Side-chain swaps in a minibinder against RaiA

The surface this binder covers on RaiA, a ribosome-associated translation inhibitor from the Parcubacteria group, is mostly helical. It has a basic flank of lysines and arginines, an acidic patch beside an exposed leucine and proline, and a stretch of mixed charge beyond them. All structures and binding outcomes here are computed predictions, with no measured affinity behind them.

Target sequence: MNITISAKDFDLTPSIKEYVEEKLGKLERFSKNILRIGVELDVDHSAHQGLIHRIEVWAYMPGKTLQAGLKAEHMREAIDLVYPKIERQIVDHERKTRDRQRGTRV

Starting sequence of the 88-residue binder: MEITPEGAEAFAAVFPESDDLADAARRARASGSVSDYDYRILIQYYLAYVPDGDADPDRFSAEQIEVLERVDRRFRARYGDGFREEFR

Backbone model:
């Protein structure tokens, strides 16, 4: 799977990079149509509360880009917690694509 | 009222495609409780499946719905009725 990672005000260490790739690589189980995964890692400068690490994930699918994001106290937590959000969107998109293809033939 | 290791295992069992739910259940069994972090894992999966609070019977089996309703009650007991907005 092709995964691209960008970091803004966050230090992208090799261990975080490997963790993102390992975690999001599992999304292949839910679709063979994922063209690319884009990831942005950041620190929220507007707050010093316990939820300052931000992740955004884009799943590039044929005909649509799906997006999910959230904040957490630690970047590894943010990575773990965003996974079910993007997984659900991929699953829903695959179902809608099958239904729309059948429906448009009528 | 807390989600027990048995409760985490029940959640994982009805969604066997999720390695994260299985791992959270395994950690809970090994330690004897569901950690705060694993609670966040469980709640994010719950919110992904049931974003509006109503499990769709066209998407989920009766067994899955029963478990989703059970964990919803546990999340409300632990985090209050506003937990959906807190963890959205």
């Amino acid at each position: 799977m092709n995964i691209t990672i960008s970091a803004k005000d966050f230090d992208l260490t090799p261990s975080i990079k490997e963790y993102v790739e390992e975690k999001l690589g599992k999304l292949e189980r839910f679709s063979k149509n994922i063209l690319r995964i884009g990831v942005e890692l950041d620190v929220d400068h507007s707050a010093h509360q316990g939820l300052i690490h931000r992740i955004e994930v884009w799943a590039y699918m044929p005909g649509k880009t799906l997006q999910a994001g959230l904040k957490a106290e630690h970047m590894r937590e943010a990575i773990d917690l965003v996974y079910p959000k993007i997984e659900r969107q991929i699953v829903d998109h695959e179902r809608k694509t099958r239904d729309r293809q059948r429906g448009t033939r009528v | 009222m807390e989600i027990t290791p048995e409760g985490a295992e029940a959640f994982a069992a009805v969604f066997p495609e999720s390695d994260d739910l299985a791992d959270a259940a395994r950690r809970a069994r090994a330690s004897g409780s569901v950690s705060d972090y694993d609670y966040r894992i469980l709640i994010q999966y719950y919110l992904a499946y049931v974003p509006d609070g109503d499990a769709d019977p066209d998407r989920f089996s009766a067994e899955q719905i029963e478990v989703l309703e059970r964990v919803d009650r546990r999340f409300r007991a632990r985090y209050g009725d506003g937990f959906r907005e807190e963890f959205r």

The binder lays its third helix across the target's Glu77, Asp80, Leu81, Pro84 and Arg88. Its second helix and a nearby loop meet the target's Lys23 and Arg29, and another loop reaches the target's Asp92 and Arg95. Each candidate carries one or two swaps in the binder and is compared with the parent, the best design up to that point.

The predicted effect of D20T with Y37R, judged against the parent, is a reduction in binding. In the parent, Asp20 forms a salt bridge with the target's Lys23, while Tyr37 packs on the target's Glu77 and Asp80 and hydrogen-bonds to the latter. Arginine might seem suited to that acidic patch, but the candidate cannot be placed reliably, and the blame cannot be divided between the swaps.

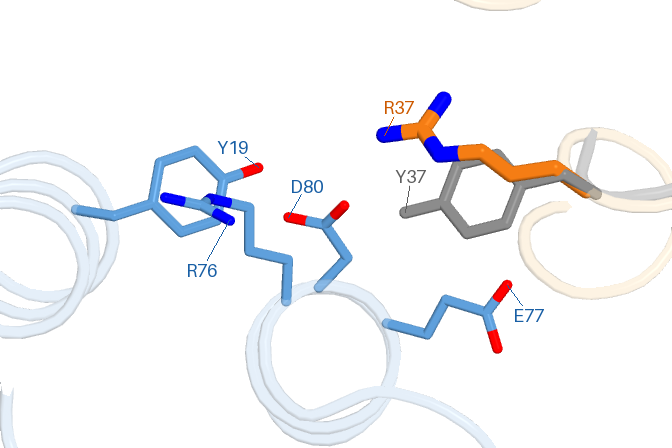
Y37R laid onto the parent's pose near the target's Arg76, Glu77 and Asp80, with the old side chain gray, the new one orange and target residues blue. Each close-up shows one of several predicted models, with close polar atoms joined by dashes; the discussion ignores those that don't recur across predictions.

R40Y with Y45Q seems, in the model, to hurt binding badly. The binder's Arg40 and Tyr45 rest on the target's Leu81 and Pro84 respectively, and with both replaced no dependable pose emerges. A stiff ring at 40 or the loss of one at 45 could be responsible.

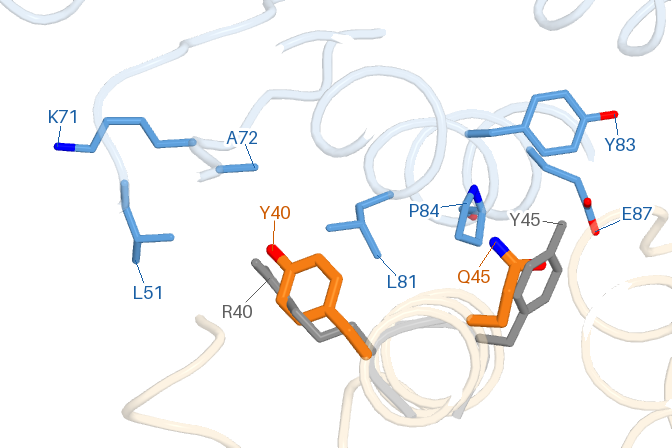
R40Y and Y45Q laid onto the parent's pose near the target's Leu81, Pro84 and Glu87.

In the I41T variant, the bond with the target is predicted to be much weaker than in the parent. The binder's Ile41 only grazes the target's Asp80 and Leu81, yet threonine leaves the docking uncertain. So little contact does not explain the loss, although a smaller, polar side chain may support this part of the helix less well.

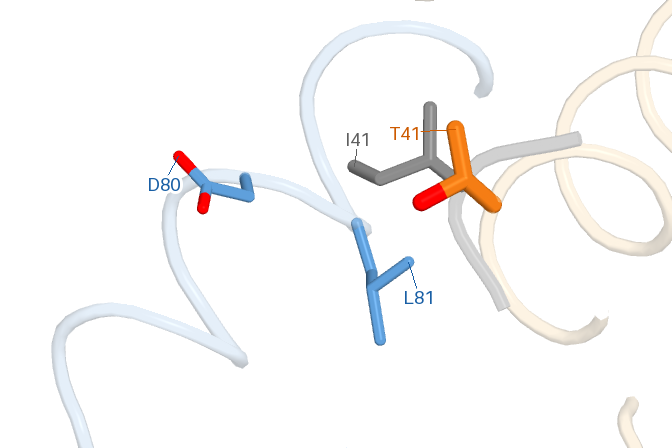
I41T beside the target's Asp80 and Leu81.

The bottom line on A48I is far poorer predicted binding. The binder's Ala48 sits against the target's Pro84 and Arg88, and with isoleucine the model settles on no clear arrangement. The likely reason is that the helices approach too closely here for a branched side chain.

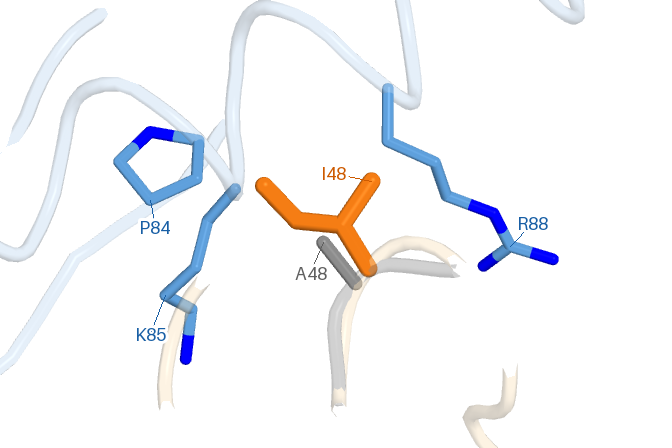
A48I laid onto the parent's pose beside the target's Pro84, Lys85 and Arg88.

Once I41M is introduced, the modelled interaction strengthens. Methionine packs on the target's Asp80 and Leu81, which isoleucine scarcely reaches, so its longer, flexible chain plausibly fills a gap. Nearby, the binder's Tyr37 shifts its packing from Asp80 to Leu81, and its Arg40 gains a hydrogen bond to the backbone of the target's Lys71. The binder's Gln44 leaves Leu81, and its Arg59 loses a salt bridge with the target's Asp92. I41M is carried forward.

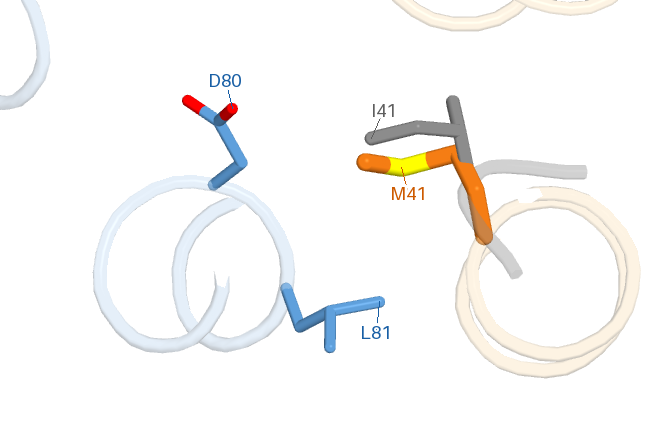
I41M beside the target's Asp80 and Leu81.

The computed effect of R40H with R59K is a large reduction in binding. His40 still packs on the target's Leu81 but lacks arginine's hydrogen bond to the Lys71 backbone. Lys59 remains near the like charge of the target's Arg88, though no longer near Arg95, and the binder's Asp19 loses a salt bridge with the target's Lys26. Reduced reach at 40 may matter, but the swaps are not separated.

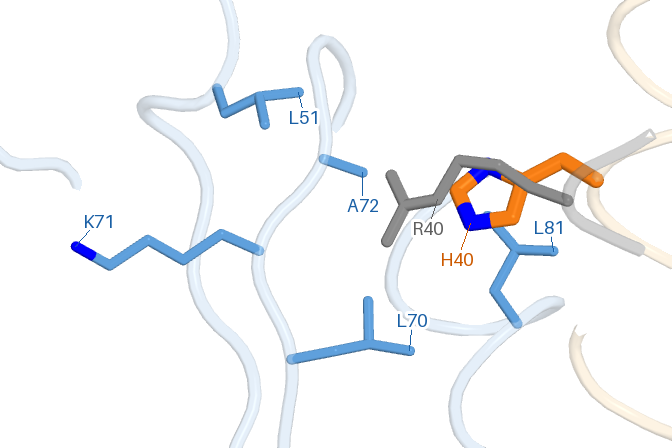
R40H near the target's Leu70, Lys71 and Leu81.

Y37N with Y49Q appears to do serious harm to predicted binding. The parent's Tyr37 packs on the target's Glu77 and Leu81 and hydrogen-bonds to Asp80, whereas its Tyr49 just brushes the target's Arg88. Both rings give way to smaller amides and the pose becomes unreliable, perhaps through lost packing at either site.

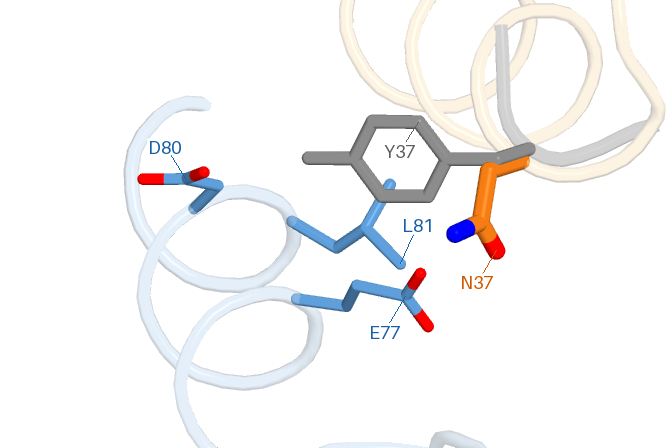
Y37N laid onto the parent's pose near the target's Glu77, Asp80 and Leu81.

With Q44W, the bond with the target is expected to be far weaker than the parent's. The binder's Gln44 lies against the target's Pro84 and Lys85. Tryptophan yields no trustworthy complex, which suggests that its double ring is too large for the space between the helices.

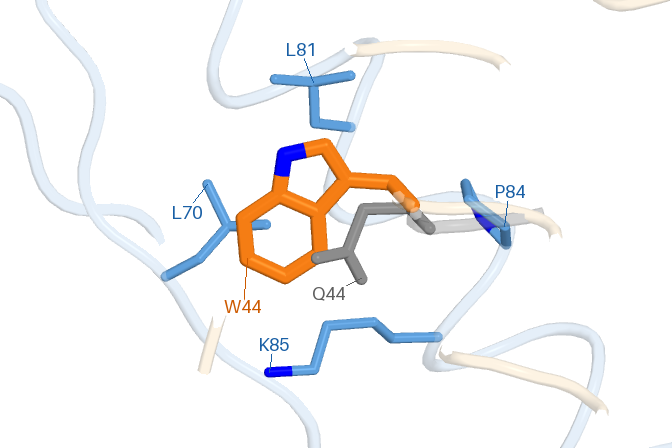
Q44W among the target's Leu70, Leu81, Pro84 and Lys85.

For Y45R, the bottom line is poorer predicted binding. Arginine keeps tyrosine's contact with the target's Pro84 and adds a salt bridge with Glu87, while the binder's Asp19 loses its bridge to the target's Lys26. An aromatic face probably suits the proline better, and an exposed ion pair may not make up the difference.

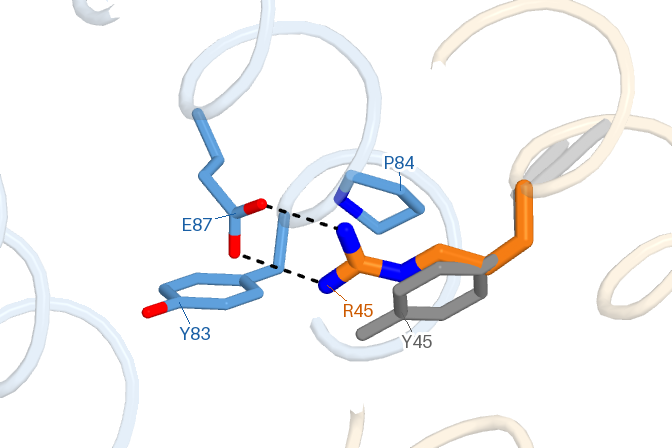
Y45R beside the target's Tyr83, Pro84 and Glu87.

Once E17H and Y37E are introduced, the computed interaction strengthens. The binder's Glu17 hardly meets the target's Arg29 in this parent, whereas His17 makes a backbone hydrogen bond with it and packs on the target's Phe30. Glu37 gives up tyrosine's packing and hydrogen bond and puts a negative charge near the target's Asp80. Meanwhile the binder's Arg40 trades the Lys71 backbone for a salt bridge with the target's Glu77, its Gln44 moves from Lys85 to Leu81, and its Tyr45 hydrogen-bonds to Glu87. His17 looks the likelier source of the gain, though it is not tested alone. Both swaps are kept.

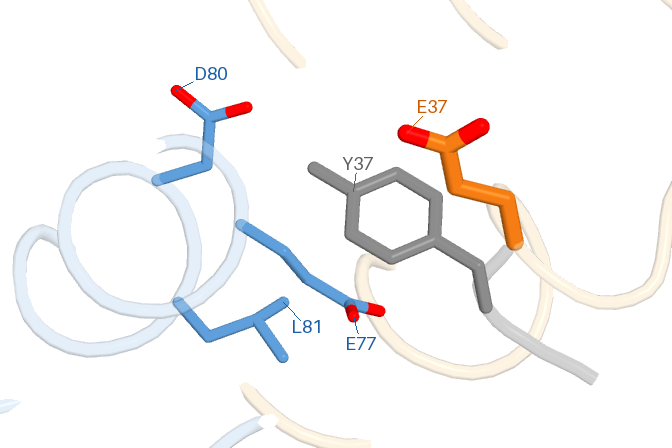
Y37E near the target's Glu77, Asp80 and Leu81.

The predicted effect of E37Y with Q44H is an improvement on the parent. The restored Tyr37 removes the like-charge pairing, packs on the target's Glu77 and again hydrogen-bonds to Asp80. His44 packs on the target's Leu81 as glutamine did, so a compact ring appears to fit where tryptophan did not. The contacts change most at 37, but the credit belongs to the pair, and both pass into the new parent.

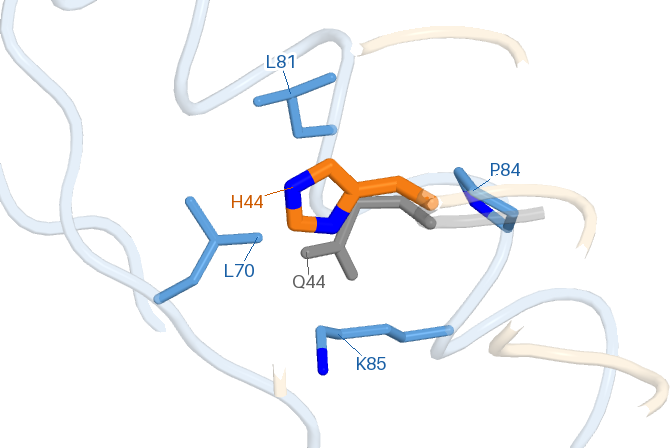
Q44H among the target's Leu70, Leu81, Pro84 and Lys85.

R59K on its own seems to hurt modelled binding. In this parent, Arg59 bridges to the target's Asp92 and packs on Arg88, despite the positive charge of both Arg88 and Arg95. Lysine keeps the bridge but packs on Arg95 instead, and the binder's Tyr49 loses a backbone hydrogen bond with Arg88. Charge alone is apparently insufficient, and arginine's flat guanidinium group may sit better among the target's arginines.

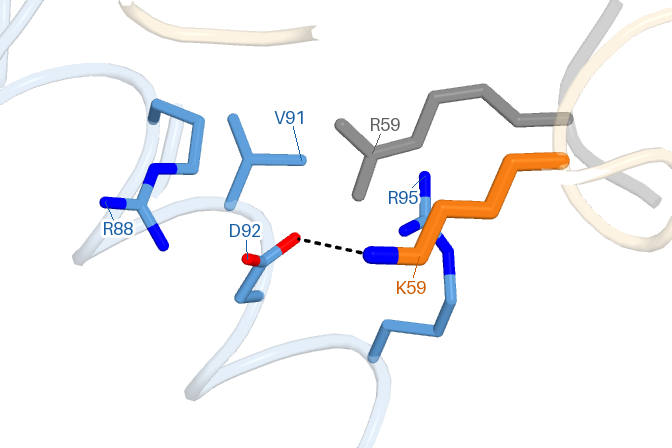
R59K near the target's Arg88, Asp92 and Arg95.

In the variant with D19P and M41P, the predicted bond is much weaker than in the parent. The binder's Asp19 had bridged to the target's Lys26 and Arg29, and its Met41 had packed on the target's Asp80. The model finds no convincing placement with the prolines, each of which removes a contacting side chain and may also distort its helix.

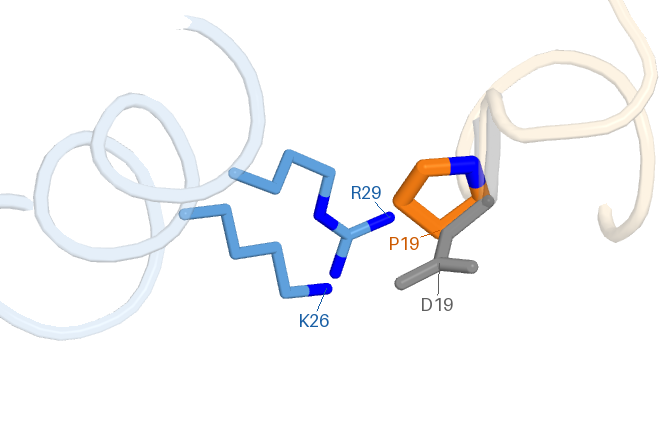
D19P laid onto the parent's pose near the target's Lys26 and Arg29.

The bottom line on R40K with M41I is improved predicted binding. Lys40 retains arginine's salt bridge with the target's Glu77 and adds packing on Leu81. Ile41 gives up methionine's packing on the target's Asp80 and makes only glancing contact. Lysine may be covering the leucine well enough to make methionine unnecessary, but neither swap is isolated in this parent. Both are carried forward, so the earlier advantage of Met41 may depend on its neighbors.

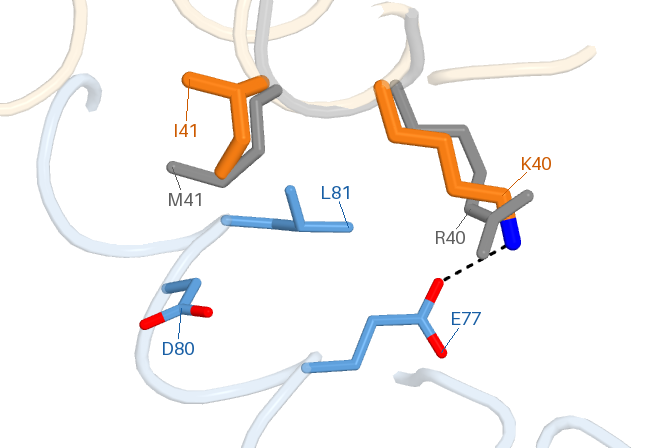
R40K and M41I beside the target's Glu77, Asp80 and Leu81.

Once A48P and R59K are introduced, the modelled interaction weakens sharply. Pro48 keeps the backbone hydrogen bond with the target's Arg88 but packs on Lys85 and Arg88 in place of Pro84. Lys59 makes the same contacts as arginine, and the binder's His17 gains a hydrogen bond to the target's Glu87. These contacts do little to explain the loss. Proline may strain the helix, and R59K was already unfavorable alone in an earlier parent.

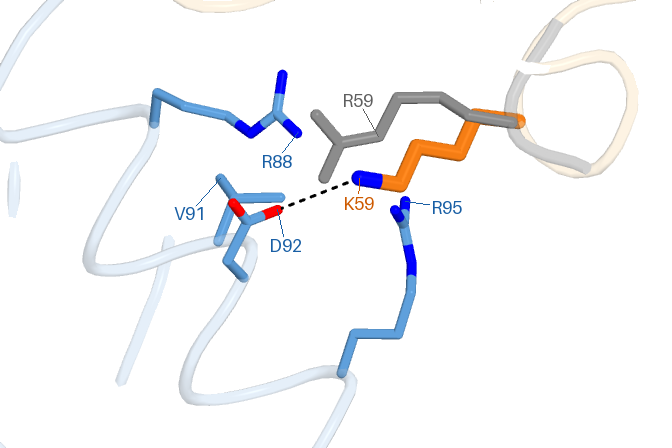
R59K near the target's Arg88, Val91, Asp92 and Arg95.

The computed effect of D19A with Y45M is a large reduction in binding. Ala19 has no lasting contact, so the salt bridges to the target's Lys26 and Arg29 disappear. Met45 still touches the target's Pro84 but loses tyrosine's packing and hydrogen bond with Glu87. Either loss could account for the result.

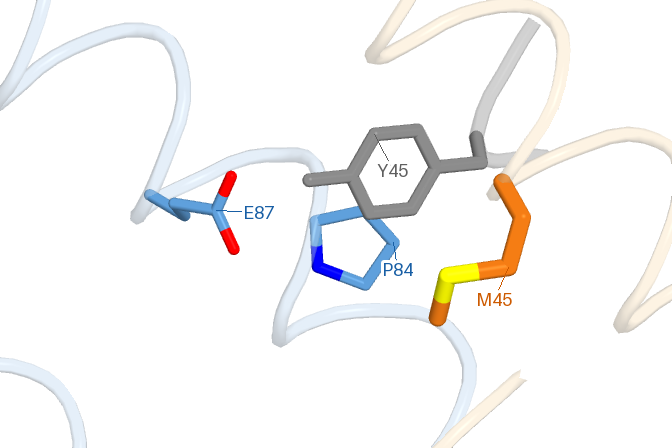
Y45M beside the target's Pro84 and Glu87.

The best design overall is the R40K and M41I candidate, which differs from the start by E17H, R40K and Q44H. It is predicted to bind far better than the start, with a confidently modelled interface.

Final sequence: MEITPEGAEAFAAVFPHSDDLADAARRARASGSVSDYDYKILIHYYLAYVPDGDADPDRFSAEQIEVLERVDRRFRARYGDGFREEFR

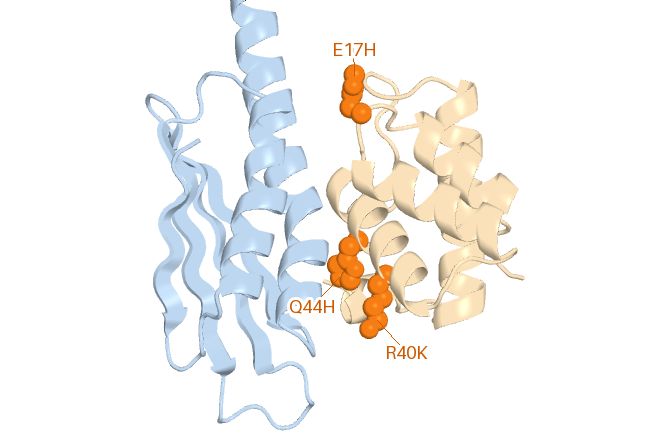
The final complex, with the target pale blue, the binder pale orange and the side chains that differ from the start as orange spheres.

For this target, the predictions favor a helix fitted closely over Leu81 and Pro84, with complementary charges on either side. On that binder helix, they favor Tyr37 for the target's Glu77 and Asp80, Lys40 for Glu77 and Leu81, a modest side chain such as His44 on Leu81, and Tyr45 for Pro84 and Glu87. Position 41 does best with a nonpolar residue, isoleucine or methionine depending on context, and position 48 with alanine. The binder's Tyr49 adds contacts with the target's Glu87 and Arg88, and its Arg59 pairs with Asp92.

At the target's basic flank, the favored design has His17 against Arg29 and Phe30, and Asp19 and Asp20 facing Lys26, Arg29 and Lys23, although these positions are only varied in paired swaps. The single swaps argue against threonine at binder position 41, tryptophan at 44, arginine at 45, isoleucine at 48 and lysine at 59. Paired swaps add a less certain warning against putting proline in the binder's helices or removing its acids from that flank.